The target was a type II toxin-antitoxin system RelE/ParE family toxin from Corynebacterium variabile, or possibly one domain of it.

Target sequence: MRFAQQDLKEYWLGGRLPRRVPPELRKRLSMKLATLAAVTSLEQLRIPPSNNLEKLRGDWDGYFSIRANQKYRIVFRWTEEGADDVDIIDYH

Starting nanobody, numbered sequentially like the target: QVQLQESGGGLVQAGGSLRLSCAASGHTYNLSSVGWFRQAPGKEREFVGAIILRTGRTSYADSVKDRFTISRDNAKNTVYLEMNNLKPEDTAVYYCAARDFNMSSDYGESEFDYWGQGTQVTVSS

Here is the predicted structure of the unmutated complex.
């Protein structure tokens, strides 16, 4: 699994939560990243339905997202090697 | 909460080259693309080109295609507009604009959330 930004990569490797991420999302972010690293197909992310797996468009053409909460989503590309260019963004 | 500042404008002779910079500061991590626009005296502001920050993919208006190149330096939060083979009709105030998470394929002015103050480019014959 590959990351778009260094701060989220460092978090995944055991570092501090990125400052741009609200502290209340720590546990859910870790859980969603672990799920993303473990799945072997994109369709597995449709469960649970609350992931709200979505194919993105426009500037984000070629990306997918899953929901972290009402405001934040985890965005990524899907490759033969799994999730790529992984990030968490304010979906607003 | 994103501020944009253009720099690098000035006077240049026709056939010359100039590089503009657009420095972004503030909450820049959510930006999806940066566009360049220009406005000549008495004319409407027009799209010049844009770059998608995550992929580096660029788009250009036909009038500047093959003469202008947009590039990025994500480490410096800066986007560049390299203008080559400049013509008097390229004389304008050049603006950079940025947009947050955006799924539109349209580069209209209304699709951009943040705007710089502009930098003057004057091309003499």
């Amino acid at each position: 699994m590959r990351f778009a930004q260094q701060d989220l990569k460092e978090y995944w490797l055991g570092g501090r939560l990125p400052r741009r991420v609200p502290p209340e999302l720590r546990k859910r972010l870790s859980m969603k990243l672990a799920t993303l690293a473990a799945v072997t197909s994109l369709e597995q992310l449709r469960i649970p339905p609350s992931n709200n797996l979505e194919k993105l468009r426009g500037d984000w053409d070629g990306y997918f997202s899953i929901r972290a909460n009402q405001k934040y989503r985890i965005v990524f590309r899907w490759t033969e090697e799994g999730a790529d260019d992984v990030d968490i963004i304010d979906y607003h | 909460q994103v501020q944009l500042q253009e720099s690098g404008g000035g006077l240049v002779q026709a056939g010359g080259s100039l590089r503009l910079s657009c420095a972004a500061s503030g909450h820049t991590y959510n930006l999806s693309s940066v566009g360049w626009f220009r406005q000549a005296p008495g004319k409407e502001r027009e799209f010049v080109g844009a770059i998608i920050l995550r992929t580096g993919r660029t788009s250009y208006a036909d009038s500047v295609k093959d003469r202008f190149t947009i590039s990025r330096d994500n480490a410096k939060n800066t986007v560049y507009l390299e203008m080559n083979n400049l013509k008097p009709e390229d004389t304008a105030v050049y603006y950079c604009a940025a947009r947050d998470f955006n799924m539109s394929s349209d580069y209209g002015e209304s699709e951009f959330d943040y705007w710089g103050q502009g930098t003057q480019v004057t091309v003499s014959s």

All structures here were modeled, so every effect on binding is a prediction and not a measurement.

The first trial, M103→F in the nanobody's CDR3, decreased predicted affinity relative to the starting design, our initial reference. Methionine had rested against the target's L56 and R57, with a backbone hydrogen bond to target G58. The variant could not be placed reliably, perhaps because a rigid ring cannot follow the surface as a flexible chain can.

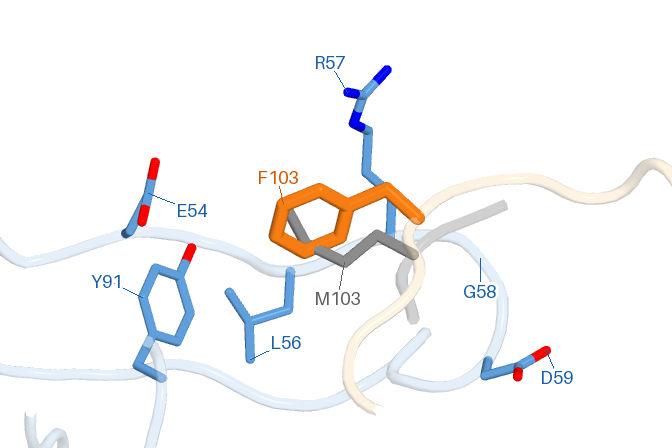
M103→F near target L56, R57 and G58, with the old side chain gray, the new one orange and the target blue. Here and below, any dashes link polar atoms that lie close in one sampled model; the description keeps to bonds found in a majority of the models.

In trial 2, M103→D left the nanobody a weaker predicted binder, again without a dependable pose. Aspartate might in principle pair with the target's R57, but it is short, and a charge probably substitutes poorly for methionine's nonpolar contact with target L56.

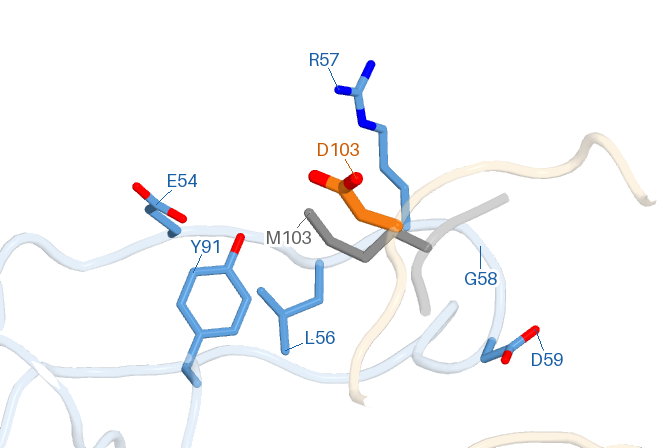
M103→D near target L56, R57 and G58.

Relative to the reference, S32→Y in CDR1 made the modeled interaction much weaker in trial 3. Serine had hydrogen-bonded to the target's D59 while nestling against that residue and W60. The variant's position was uncertain; tyrosine keeps a hydroxyl, but its ring may simply not have fitted.

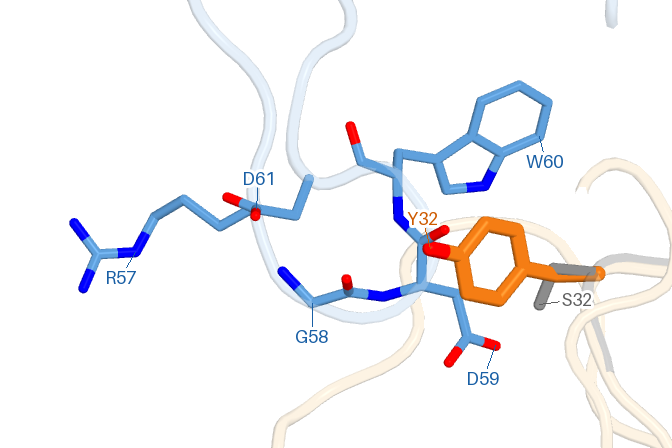
S32→Y overlaid on the earlier pose, near target D59 and W60.

For trial 4, Y29→W with M103→Q, the predicted verdict was favorable, and this became the reference. In CDR1, tyrosine had leaned on the target's R20, while the broader tryptophan also reached I89 and D90. Glutamine kept methionine's contacts and added hydrogen bonds to target Y91 and the backbone of target R57, as suits a similarly slender chain with a polar tip. Nanobody N102 lost its backbone bond to target D59. Either mutation, or both, could have supplied the gain.

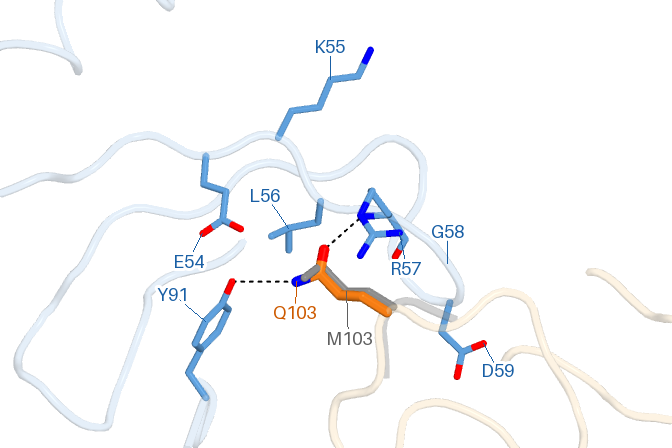
M103→Q near target L56, R57, G58 and Y91.

Trial 5 combined S32→D with S105→T, and computed affinity fell sharply. No trustworthy pose emerged. Nanobody S105, in CDR3, had only grazed the target's G58, whereas S32 had bonded to D59. An acid beside that aspartate is the likelier culprit, though the mutations were not separated.

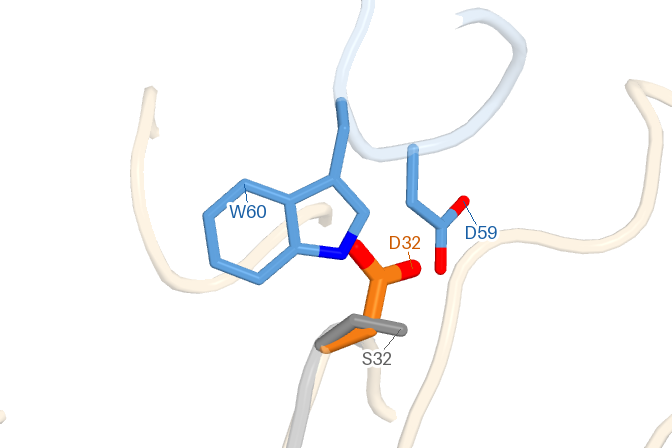
S32→D overlaid on the earlier pose, near target D59 and W60.

In trial 6, I52→K with Q103→Y left a far weaker predicted binder with no settled placement. Isoleucine, in CDR2, had lain against the target's D59, so lysine offered a complementary charge. Any benefit may have been hidden by replacing the hydrogen-bonding glutamine with a bulky ring.

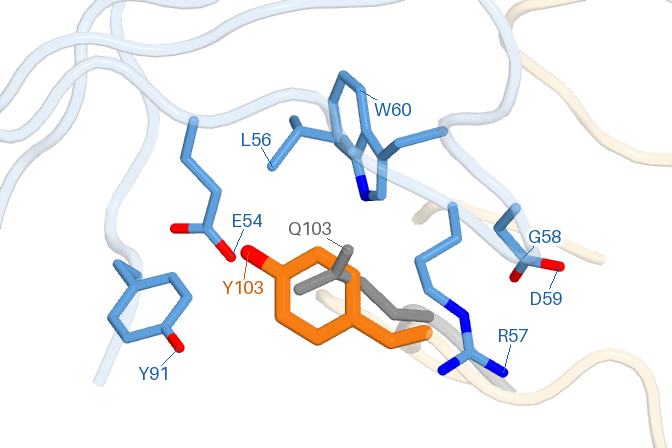
Q103→Y near target L56, R57, G58 and Y91.

Trial 7 tested Q103→F alone, which made the modeled interaction much weaker than the reference's and left the pose unresolved. Phenylalanine cannot reproduce glutamine's side-chain bonds to the target's R57 backbone and Y91. Since it had also fared worse than methionine, shape probably mattered as well as polarity.

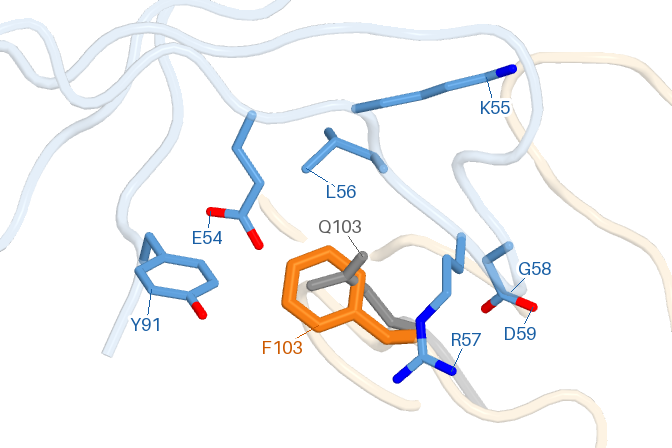
Q103→F near target L56, R57, G58 and Y91.

The predicted verdict on F101→V with Q103→Y, trial 8, was strongly unfavorable. Nanobody F101, in CDR3, had sat among the target's L56, W60, I89 and Y91, a hydrophobic patch that valine would cover less fully. With no reliable pose and another ring at 103, however, valine's share of the loss was unknown.

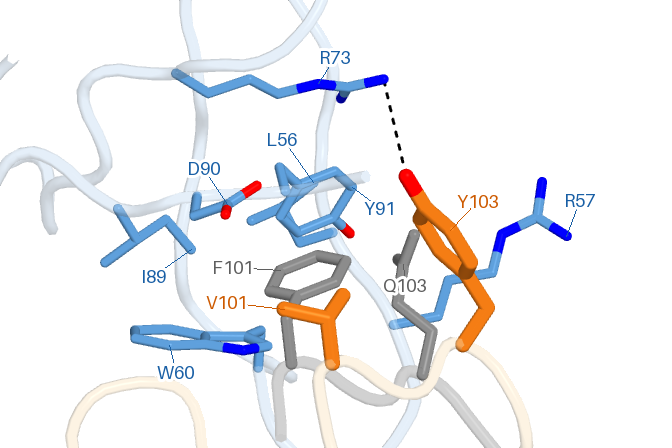
F101→V and Q103→Y near target L56, R57, W60, I89 and Y91.

In trial 9, the S104→F variant's predicted affinity decreased. Like the serine before it, this CDR3 phenylalanine only skimmed the target's G58 and D59, so its large nonpolar surface found little to cover. Neighboring Q103 lost its backbone bond to target G58, which suggested a shift in the loop without establishing the cause.

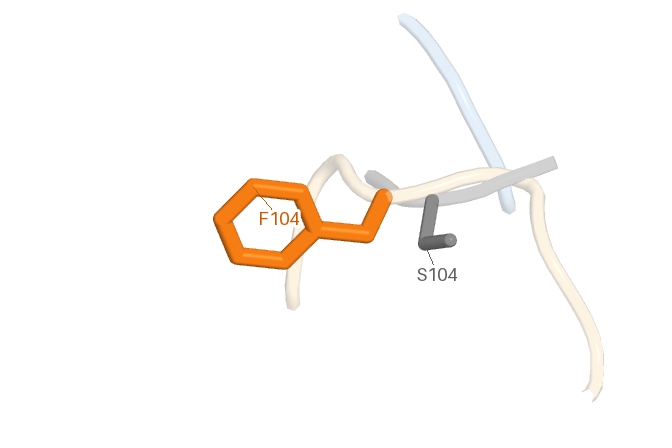
S104→F, with no target residue near enough to be drawn.

Trial 10, W29→G with I52→L, gave a weaker binder in the model. Glycine made no lasting contact where tryptophan had met the target's R20, I89 and D90. Leucine still lay against target D59, and nanobody N102 regained its backbone bond there. Losing the ring was the more plausible explanation, although neither mutation was isolated.

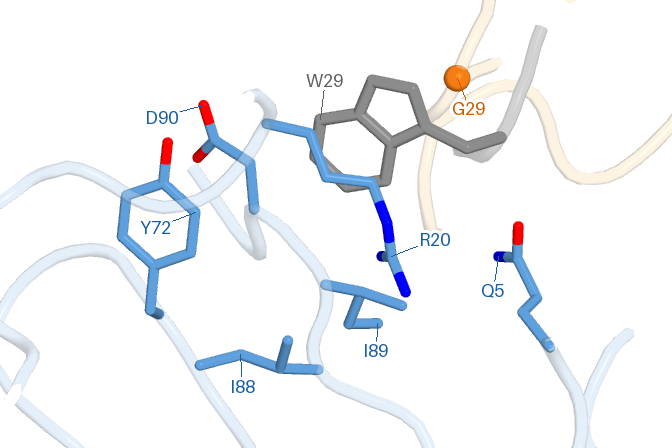
W29→G near target R20, I89 and D90.

Against the reference, N30→H with Q103→L made the predicted interaction much weaker in trial 11, and no convincing pose formed. Asparagine, in CDR1, had rested on the target's D90 and hydrogen-bonded to its backbone. Histidine changes that geometry, while leucine lacks glutamine's polar tip, so either could have been responsible.

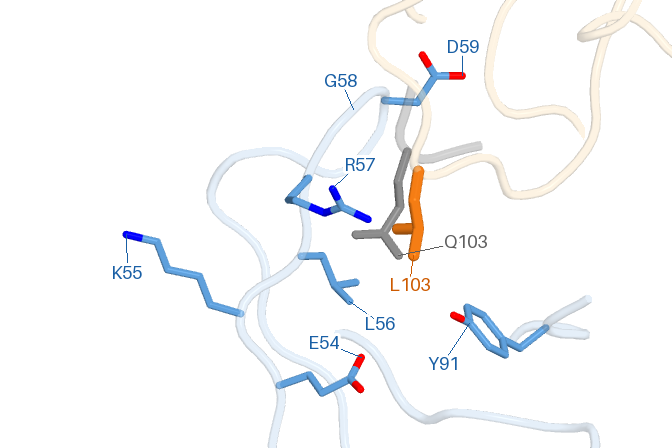
Q103→L near target L56, R57, G58 and Y91.

For R99→S in CDR3, trial 12, the computed verdict was strongly unfavorable. Arginine had formed a salt bridge with the target's D59, and serine has neither its charge nor its reach. That this mutation alone left the complex ill defined suggested the bridge was an anchor.

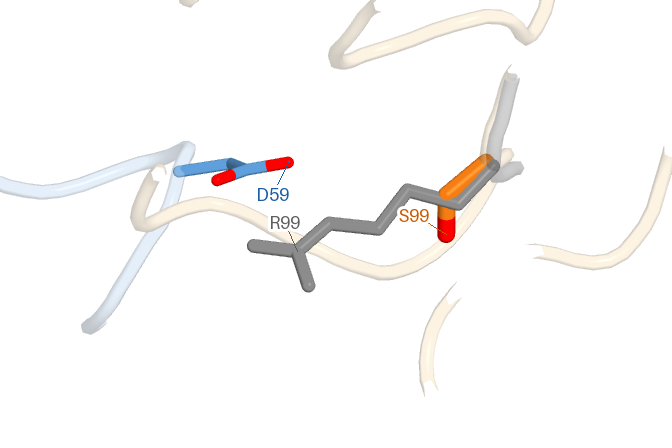
R99→S overlaid on the earlier pose, near target D59.

Predicted affinity dropped steeply with N30→D in trial 13. Aspartate is shaped like asparagine, but it removed the hydrogen bond to the target's D90 backbone and put a negative charge near that acidic residue, probably causing repulsion. Nanobody S32 also lost contact with target W60, and the return of N102's backbone bond to target D59 did not compensate.

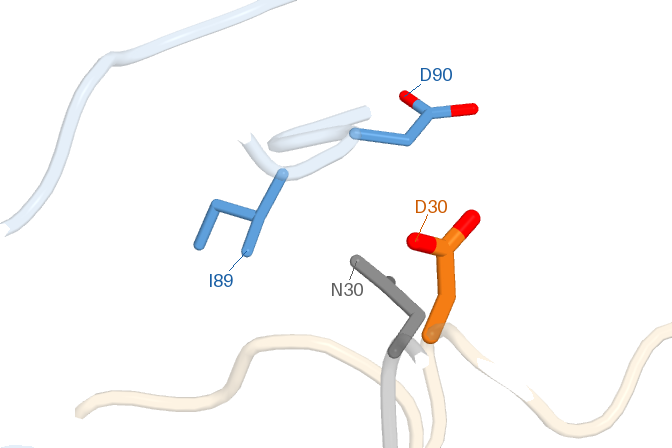
N30→D near target I89 and D90.

In trial 14, F101→W left the nanobody a weaker predicted binder. Tryptophan retained the target's L56, W60, I89 and Y91 and additionally reached V75, while nanobody N102 recovered its backbone bond to target D59. These contacts did not explain the decline; touching more residues need not mean fitting better.

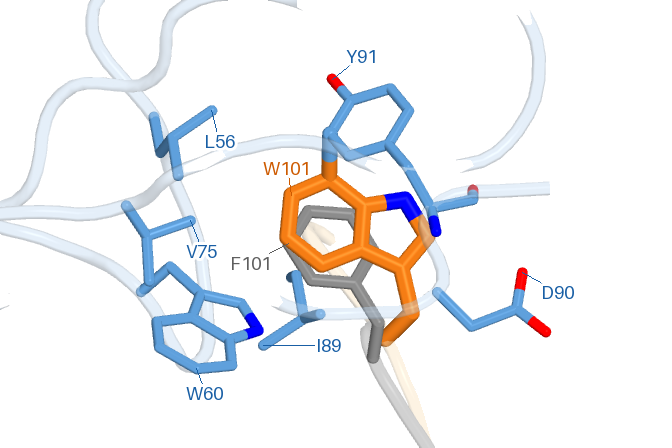
F101→W near target L56, W60, V75, I89 and Y91.

Trial 15, I52→F, made the modeled interaction stronger and supplied the new reference. Isoleucine had met only the target's D59, whereas phenylalanine also reached W60, plausibly a good partner for an aromatic ring. The surroundings rearranged too. Nanobody S32 left target D59 to hydrogen-bond with W60, the nanobody's own R57 bonded to the D59 backbone, and its Y107 gained a hydrogen bond to D59. The benefit may therefore have been partly indirect.

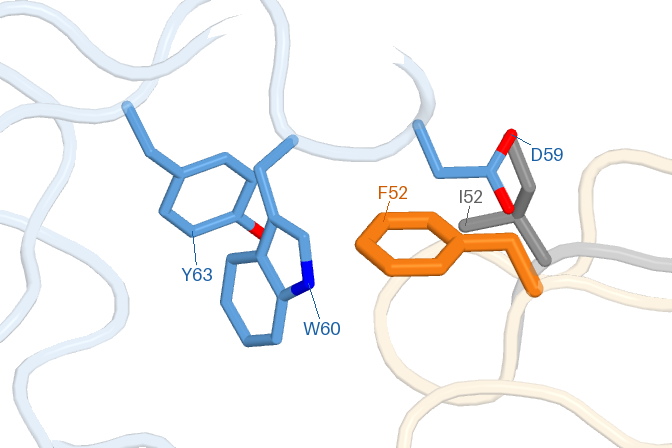
I52→F near target D59, W60 and Y63.

The predicted verdict on trial 16, W29→M with S104→D, was strongly unfavorable, with no credible pose. In this reference, tryptophan lay against only the target's R20, and serine brushed G58 and D59. Methionine gave up a flat face suited to arginine, while aspartate brought a like charge toward D59; their effects could not be disentangled.

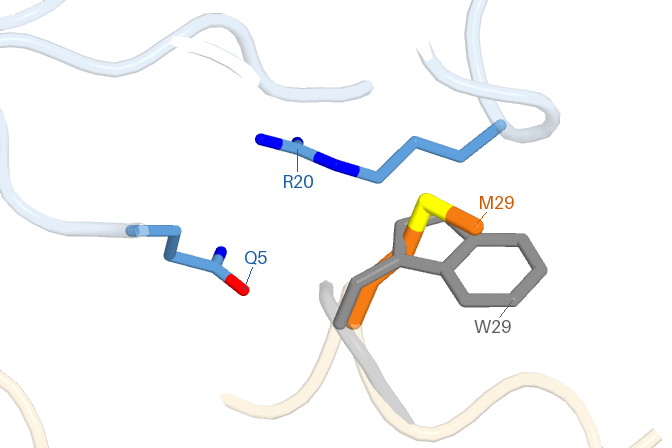
W29→M overlaid on the earlier pose, near target Q5 and R20.

In trial 17, Y107→W in CDR3 greatly decreased expected affinity. Tyrosine had hydrogen-bonded to the target's D59, but tryptophan made only glancing contact. Its ring nitrogen can donate a hydrogen bond, yet apparently could not stand in for the hydroxyl at tyrosine's tip.

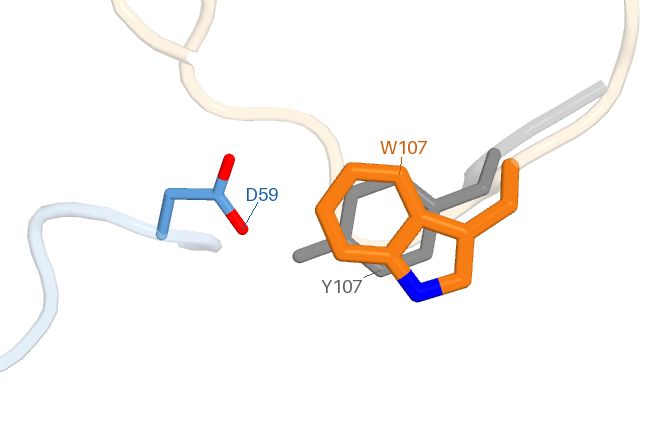
Y107→W near target D59.

In trial 18, S33→N with S105→D yielded a stronger predicted binder, which became the reference. Asparagine, in CDR1, kept serine's hydrogen bond to the target's D59, and aspartate remained at the fringe of target G58 and D59. Nanobody Q103 lost its backbone bond to target G58. The contacts did not account for the gain, and neither mutation could be credited alone.

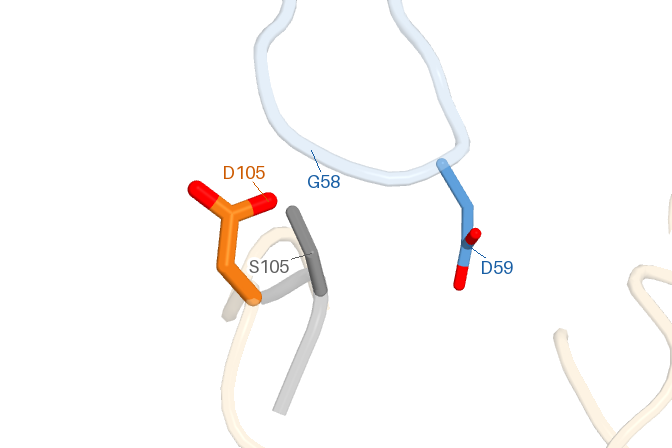
S105→D near target G58 and D59.

This was the best design overall, carrying Y29→W, S33→N, I52→F, M103→Q and S105→D. It was predicted to bind far better than the start, with moderate confidence in its modeled interface.

Final sequence: QVQLQESGGGLVQAGGSLRLSCAASGHTWNLSNVGWFRQAPGKEREFVGAIFLRTGRTSYADSVKDRFTISRDNAKNTVYLEMNNLKPEDTAVYYCAARDFNQSDDYGESEFDYWGQGTQVTVSS

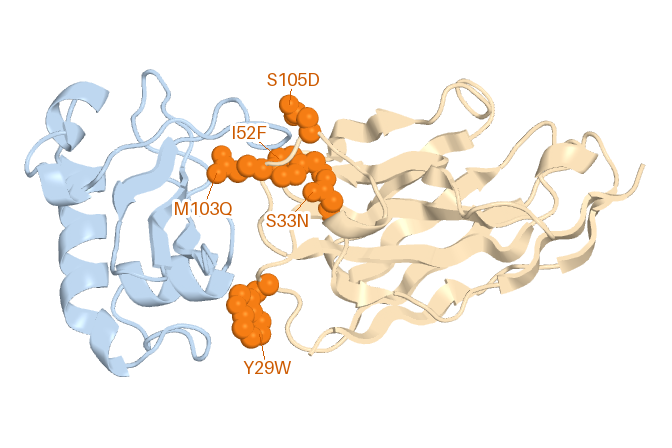
The final complex, with the target pale blue, the nanobody pale orange and side chains that differ from the start as orange spheres.

Taken together, the predictions favored surrounding the target's D59 with positive charges and hydrogen-bond donors: nanobody R99, R57, N33 and Y107, with direct evidence for keeping R99 and Y107. Around target W60 they favored phenylalanine at nanobody 52 and 101 and a small serine at 32. Nanobody R54, never varied, also lay against W60 and formed a salt bridge with target D87. The best design offered target R20 a broad ring at 29, target D90 a neutral amide at 30, and target L56, R57 and Y91 a slender, uncharged chain with a polar tip at 103.

The predictions disfavored rings or aspartate at 103, tyrosine at 32, tryptophan at 101 or 107, and phenylalanine at 104. They also argued against an acid at 30 and, less certainly, at 32 or 104, all close to target aspartates, although an acid was accommodated at the peripheral position 105.